Designing a minibinder against a SelO family adenylyltransferase

The target, from a Hyphomicrobiales SelO family protein adenylyltransferase: VLQRGFRRKLGLLTEAEGDLQLAADFLDVLARGEVDFTLGFRRLADDLDAAQGQLTARQLFQDSGAFDAWSARWHERIASEAADTTSRRSAMHSMNPKFIPRNHRIEEMIQAALGGDFQPFDELLSVVGRPFDEQPGMERYAQPPRPDERVLQTFCGT

The starting binder, 90 residues long: SEEAREKLREKIEEFRAELEEKNPERFDQFEDLIDFLKNKDIDFDYPSDLEKIEEFLWENNPDVDFDDPEDLANALPLILLALVYLKFFP

In silico complex, binder last:
């Protein structure tokens, strides 16, 4: 199950030796580049054909060298499969959510509710109920926290 | 304010009570999520935490297809509410 999930997130439609290492290396590339994992995986579908003016995962890196090296291996692996880019993009979008319950937006929603404003509560609940969909006007919920938005404490109760 | 805090608590408790009455299966799932998330420092941008939640949902809901995006879409609002619930009912 976990192995199949990682392959699907990378748009790999078959099983091949080295697929799990390819996924692990992508996670490492994201971590070293300090790139948001959810956004990195979501945007990766646009790296299938970077010639279009799309929002790619590559664009998230300040220094894209490690990503470029990884991407070459990923494209080589994809070239071993007989699937068109449109089908692969759709498959990746169905496995990589755009909207998740991000801690900084949960905290923002709690503070608004404590001040009497429940619109962010209703809005966030609605947004995460369609996590794979594009939702016009809701891009703030897809964005990782800025440094001043990071939550230092979560629901962990100690 | 204390009044607004109580309103948020009441909204969550109303959701929980309605779920228990109208959809006992989802109520059990919600209670299992609360138990799973208790004492965990969950960060959805950390891939192992998201995988743990996905694996938990699959193991505790045999009809859930891990590859079915609607199963994740149905679970995320419950996860959100469980996280907020734990803030107010530790």
């Amino acid at each position: 199950v976990l192995q199949r999930g990682f392959r699907r997130k990378l748009g790999l439609l078959t099983e091949a030796e080295g697929d799990l290492q390819l996924a692990a290396d992508f996670l490492d590339v994201l971590a070293r580049g300090e790139v948001d994992f959810t956004l990195g995986f979501r945007r990766l579908a646009d790296d299938l054909d970077a010639a279009q003016g799309q929002l790619t995962a590559r664009q998230l890196f300040q220094d894209s060298g490690a990503f470029d090296a990884w991407s070459a291996r990923w494209h080589e692996r994809i070239a071993s499969e007989a699937a068109d880019t449109t089908s692969r993009r759709s498959a990746m979008h169905s496995m990589n959510p755009k909207f998740i319950p991000r801690n900084h937006r949960i905290e923002e929603m709690i503070q608004a509710a404590l001040g009497g404003d429940f619109q962010p509560f209703d809005e966030l609940l609605s947004v995460v109920g369609r996590p794979f969909d594009e939702q016009p006007g809701m891009e703030r919920y897809a964005q990782p926290p800025r440094p001043d938005e990071r939550v230092l404490q979560t629901f962990c109760g100690t | 304010s204390e009044e607004a805090r109580e309103k948020l608590r009441e909204k969550i408790e109303e959701f929980r009570a309605e779920l228990e009455e109208k959809n006992p299966e989802r109520f059990d799932q919600f209670e299992d999520l609360i138990d799973f998330l208790k004492n965990k420092d969950i960060d959805f941008d950390y891939p192992s935490d998201l995988e743990k939640i996905e694996e938990f949902l699959w193991e505790n809901n045999p009809d859930v297809d891990f590859d079915d995006p609607e199963d994740l879409a149905n679970a995320l609002p419950l996860i959100l509410l469980a996280l907020v619930y734990l803030k107010f009912f530790p």

The target site includes a largely hydrophobic surface formed by Pro101, Ile106, Ile110, Leu114, Phe118, Phe121 and Leu125, along with a region around Phe37, Thr38 and Arg102. All structures and outcomes here come from a computational model and have not been tested by experiment. Each step makes replacements in the baseline, the best binder so far.

Problem 1. What does F44M, in a binder loop, do?

Solution. Predicted affinity increases, and Met44 joins the baseline. Phe44 rests against target Ile100 and Pro101, whereas methionine keeps only Pro101. A flexible hydrophobic chain may fit here more easily than a rigid ring, though the contacts alone do not explain the gain.

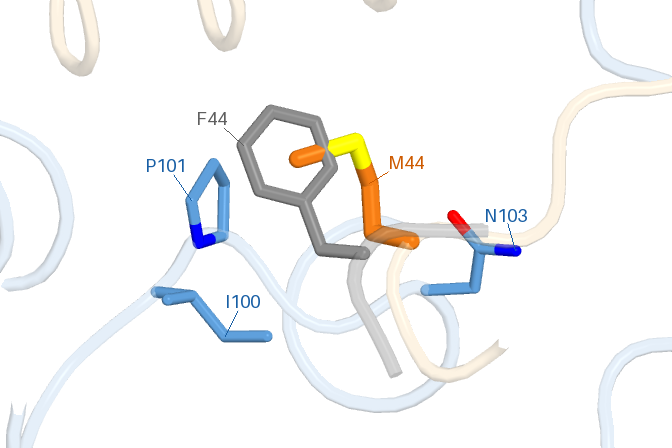
F44M near target Ile100, Pro101 and Asn103, with the old side chain gray, the new one orange and target residues blue. These views use one predicted model apiece and draw its polar contacts as dashes; the description keeps to bonds found in a majority of the models.

Problem 2. How does A4E, in the binder's first helix, fare?

Solution. Predicted affinity holds steady, so Ala4 stays. Glutamate keeps alanine's contact with target Leu114 and reaches Gly115, but finds no charged partner.

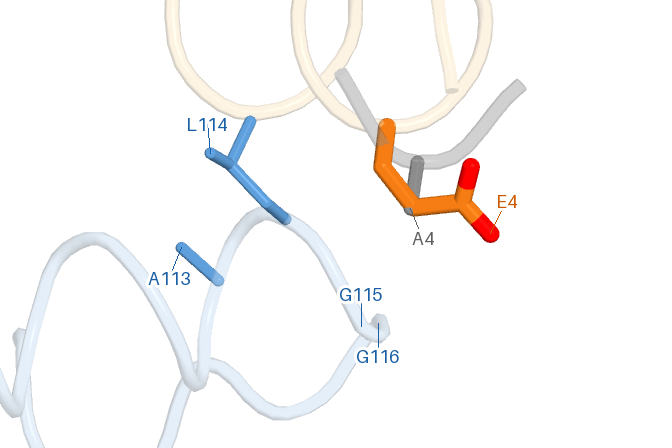
A4E beside target Leu114 and Gly115.

Problem 3. What follows from L50Q, in the binder's third helix?

Solution. The replacement increases predicted affinity and is kept. Leu50 has no lasting target contact, while glutamine hydrogen-bonds to target Thr38. Its amide can pair with the threonine hydroxyl as leucine cannot, which probably helps. Binder Leu83 and Val84 also gain contacts with target Ile106 and Met109, respectively.

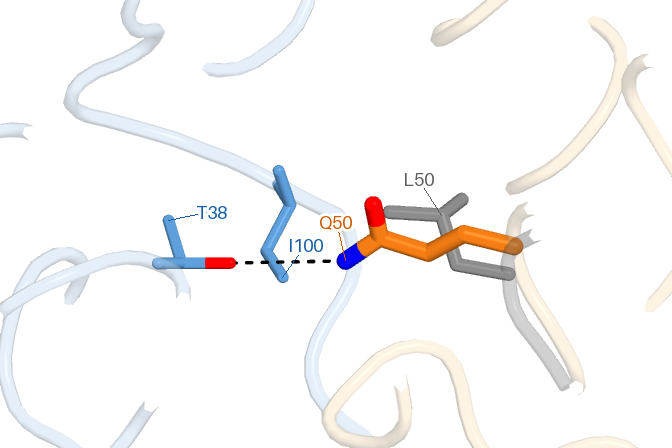
L50Q with target Thr38 and Ile100.

Problem 4. What is the effect of P47D, in the same helix?

Solution. Predicted affinity decreases sharply, and Pro47 remains. Proline lies against the ring of target Phe37, but aspartate only grazes the stretch from Ile100 to Asn103. Binder Met44 also loses target Pro101, suggesting that the disturbance spreads into the preceding loop.

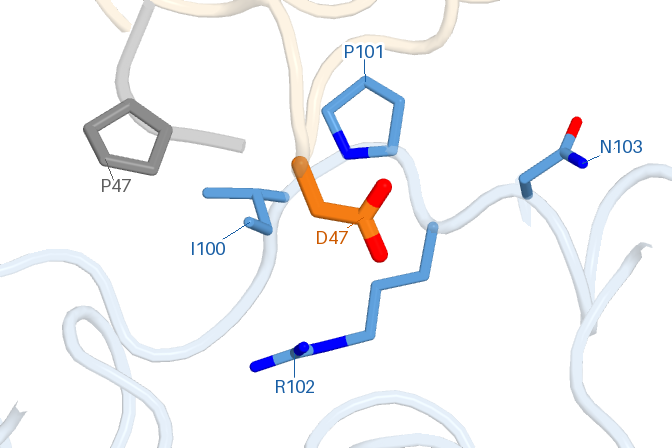
P47D near target Ile100 to Asn103, with the old binder overlaid on the new pose.

Problem 5. What happens with L72I, in the binder's fourth helix?

Solution. There is little change in predicted affinity, and the baseline keeps leucine. Leu72 touches target Pro97 and Phe132, and isoleucine only Phe132. Either aliphatic shape seems adequate against this aromatic ring.

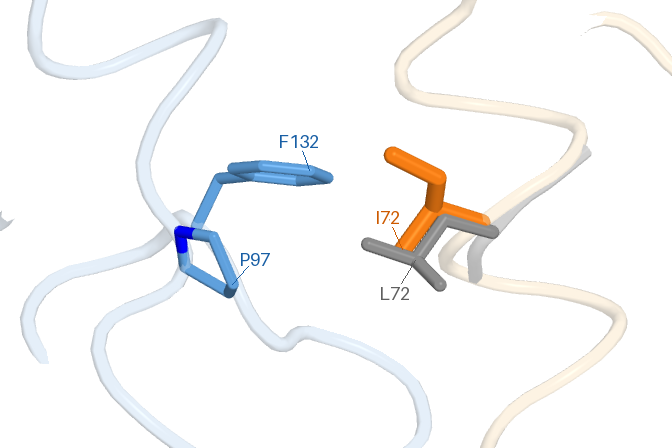
L72I with target Pro97 and Phe132.

Problem 6. How does the design respond to W58M, in its third helix?

Solution. An increase in predicted affinity brings Met58 into the baseline. Trp58 just brushes target Arg4, and methionine has no consistent contact in this comparison. Shedding a bulky, little-used ring may help, but no new interaction accounts for the result.

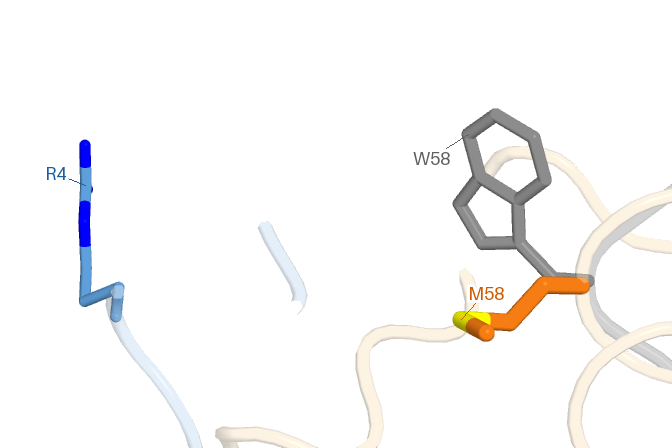
W58M near target Arg4.

Problem 7. What do A4L, in the first helix, and D43Y, in a loop, do together?

Solution. Predicted affinity is about the same, and neither is kept. Leu4 extends alanine's contact with target Leu114 to Gly115 and Gly116. Tyr43 still touches target Asn103 but, being neutral, gives up aspartate's salt bridge to Arg150. The effects could cancel, or both could be negligible.

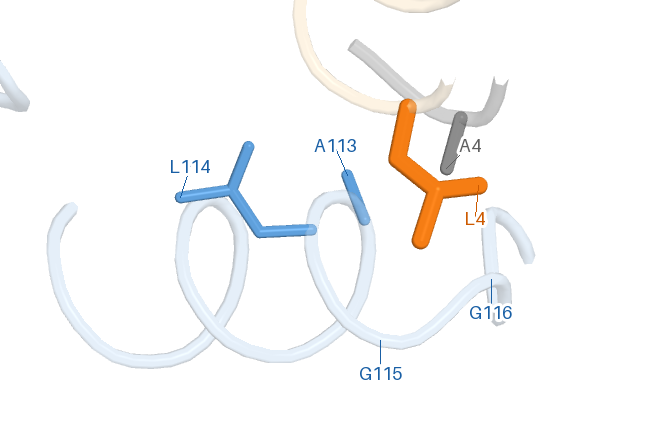
A4L beside target Leu114, Gly115 and Gly116.

Problem 8. What comes of pairing E55K, in the third helix, with N61S, in the following loop?

Solution. Predicted affinity increases, and both are carried forward. Neither position holds a target contact before or after. Elsewhere, binder Leu8, Phe15 and Pro69 gain target Ile110, Leu125 and Met95, respectively, while a few fourth-helix contacts disappear. The benefit seems indirect and cannot be assigned to either replacement alone.

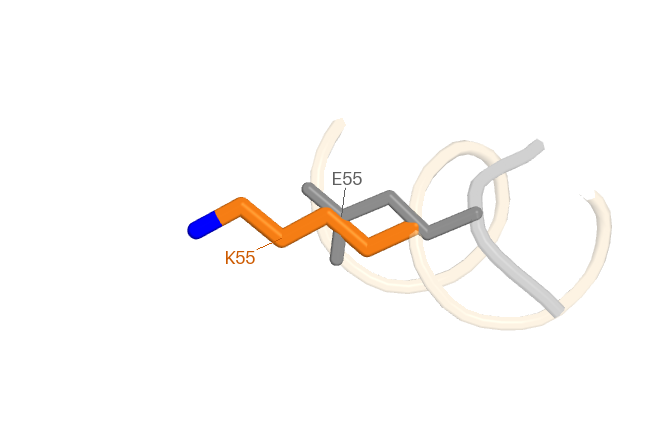
E55K, with no target residue close enough to draw.

Problem 9. How does P47G, in the third helix, turn out?

Solution. It brings a large decrease in predicted affinity and is discarded. Glycine loses proline's contact with target Phe37, and binder Asp45 loses its salt bridge to target Arg102. Trading the most constrained backbone for the most flexible plausibly loosens this segment.

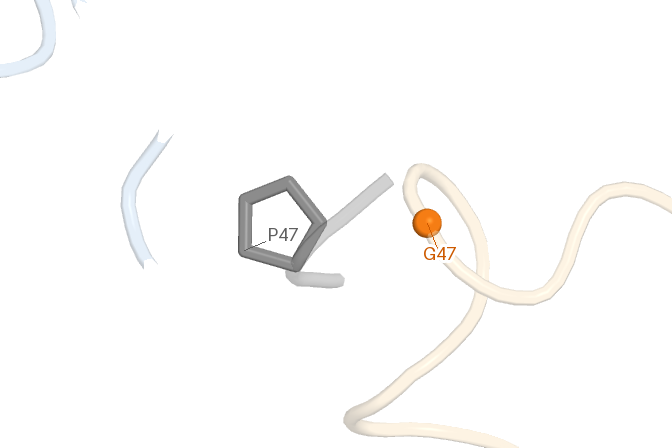
P47G, with the old binder overlaid on the new pose and no target residue close enough to draw.

Problem 10. What does A4E do on the current baseline?

Solution. Again predicted affinity hardly moves, and alanine stays. Glutamate retains target Leu114 and this time adds Gly116. Reaching the nearby glycines appears to be worth little.

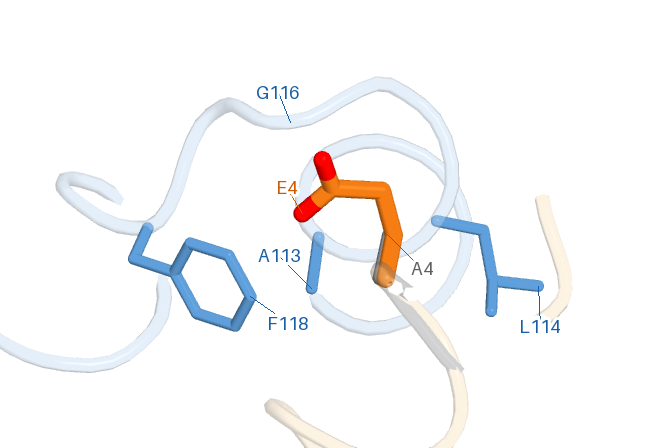
A4E beside target Leu114 and Gly116.

Problem 11. How do K11F and F15Y, both in the first helix, perform?

Solution. The pair decreases predicted affinity greatly and is dropped. Lys11 lays its hydrocarbon chain against target Phe118 and Phe121 and forms a salt bridge with Asp122, whereas Phe11 keeps only Phe121. Tyr15 loses phenylalanine's contact with target Leu125, perhaps because a hydroxyl suits that nonpolar spot poorly. Either replacement, or both, could be responsible.

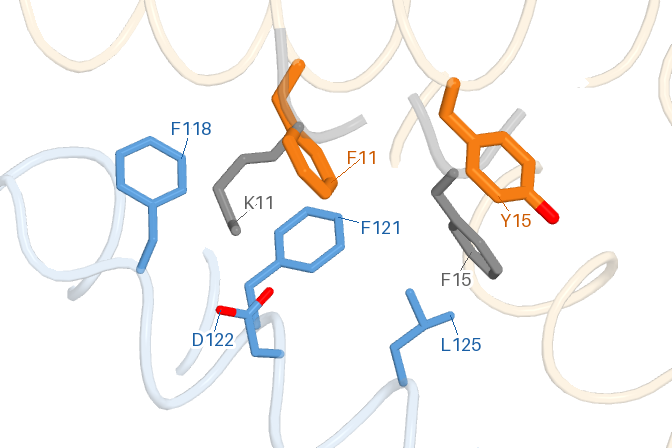
K11F and F15Y with target Phe118, Phe121, Asp122 and Leu125.

Problem 12. What does P47D do on the current baseline?

Solution. Predicted affinity again decreases steeply, so proline is retained. This time aspartate preserves the contact with target Phe37 and even hydrogen-bonds to its backbone. Touching Phe37 is evidently insufficient, which suggests that proline's rigid, nonpolar ring is what matters.

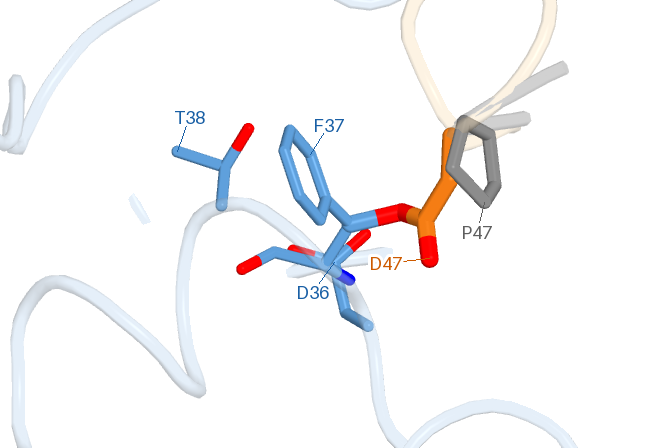
P47D with target Asp36, Phe37 and Thr38.

Problem 13. What results from V84M, in the fourth helix?

Solution. Predicted affinity stays level, and Val84 remains. Methionine keeps valine's contact with target Met109 and reaches Phe121, while binder Leu80 loses target Leu125. The longer chain seems to redistribute hydrophobic packing without improving it.

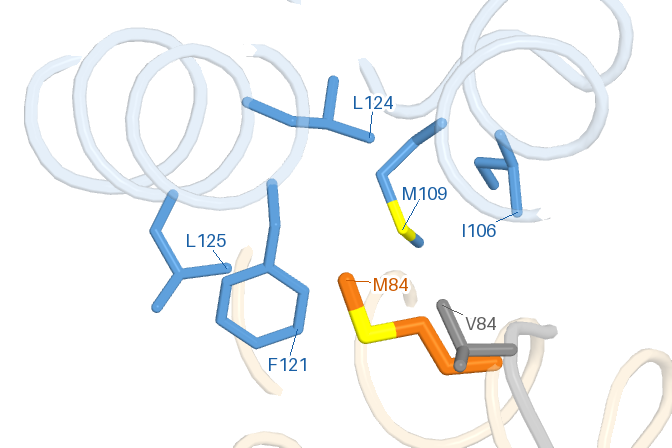
V84M among target Met109, Phe121 and Leu125.

Problem 14. What is the outcome of D41N, in a binder loop?

Solution. The baseline stands, as predicted affinity is essentially unchanged. Neither side chain engages the target consistently, so the charge here appears unimportant.

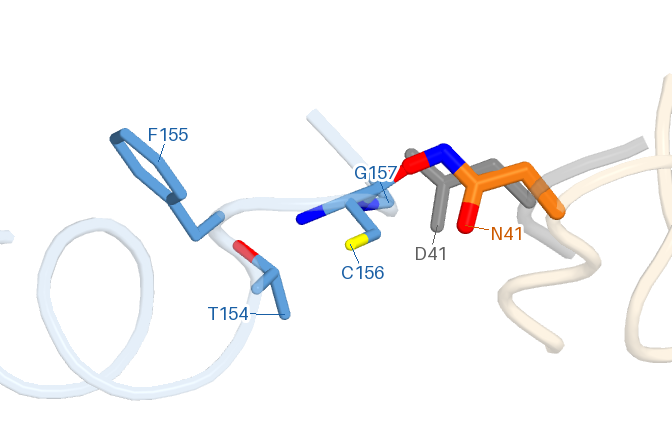
D41N near target Thr154 to Gly157.

Problem 15. What happens when E20K, in the first helix, accompanies P47G?

Solution. Predicted affinity decreases by a wide margin, and both are set aside. Position 20 makes no regular target contact with either charge. Gly47 gives up target Phe37 and only skims Ile100. P47G is similarly costly alone in step 9, making it the likely cause.

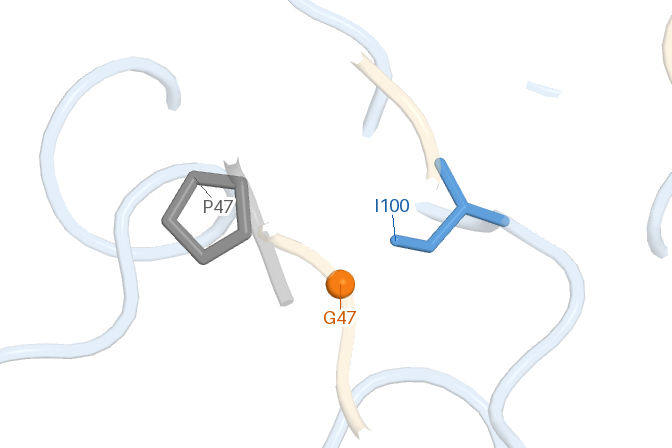
P47G near target Ile100, with the old binder overlaid on the new pose.

Problem 16. How does L86F, in the fourth helix, fare?

Solution. Predicted affinity decreases, and Leu86 stays. Neither residue has a stable target contact, yet binder Leu8, Phe15 and Ile79 lose target Ile110, Leu125 and Pro101, respectively. The larger ring may shift the binder's helices, and new contacts at its Pro77 and Leu81 apparently do not compensate.

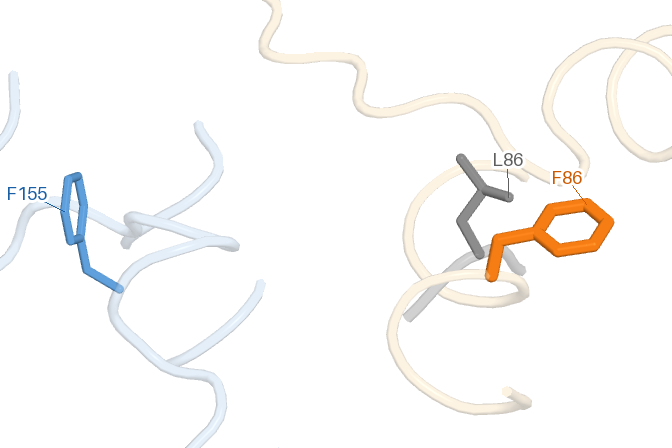
L86F near target Phe155.

The best design is the baseline from step 8, carrying F44M, L50Q, E55K, W58M and N61S. Its predicted affinity is far above that of the start, and the interface is modelled with confidence.

Its sequence is: SEEAREKLREKIEEFRAELEEKNPERFDQFEDLIDFLKNKDIDMDYPSDQEKIEKFLMENSPDVDFDDPEDLANALPLILLALVYLKFFP

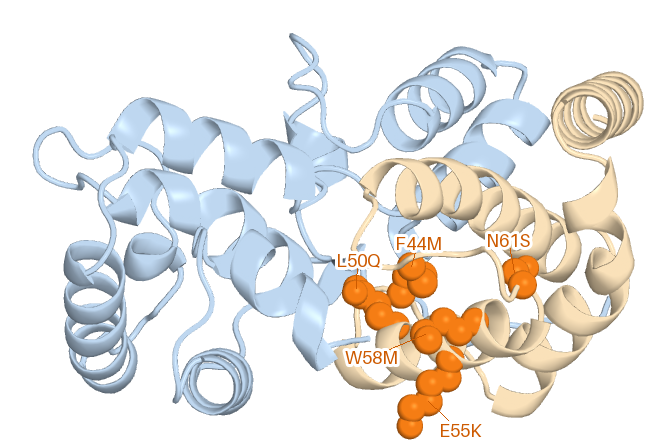
The final complex, with the target pale blue, the binder pale orange and side chains that differ from the start as orange spheres.

For this target, the predictions favor a hydrophobic core with well-placed polar partners. Binder Leu76, Ile79, Leu80 and Leu83 cover the surface around target Pro101 and Ile106, while Leu8 and Phe15 meet the one from Ile110 to Leu125, although none of these is tested by a replacement of its own. Lysine at binder position 11 suits both the target's aromatic rings and its Asp122, and binder Asp45 and Asp67 pair with target Arg102 and Arg4, respectively.

Single replacements give the clearest preferences: rigid proline at binder position 47 against target Phe37, hydrogen-bonding glutamine at 50 for target Thr38, and flexible methionine over an aromatic ring at 44 and 58. Lys55 and Ser61 are favored as a pair, and positions 4, 41, 72 and 84 tolerate the alternatives tried. The predictions argue against aspartate or glycine at 47, phenylalanine at 86, and the combination of Phe11 with Tyr15.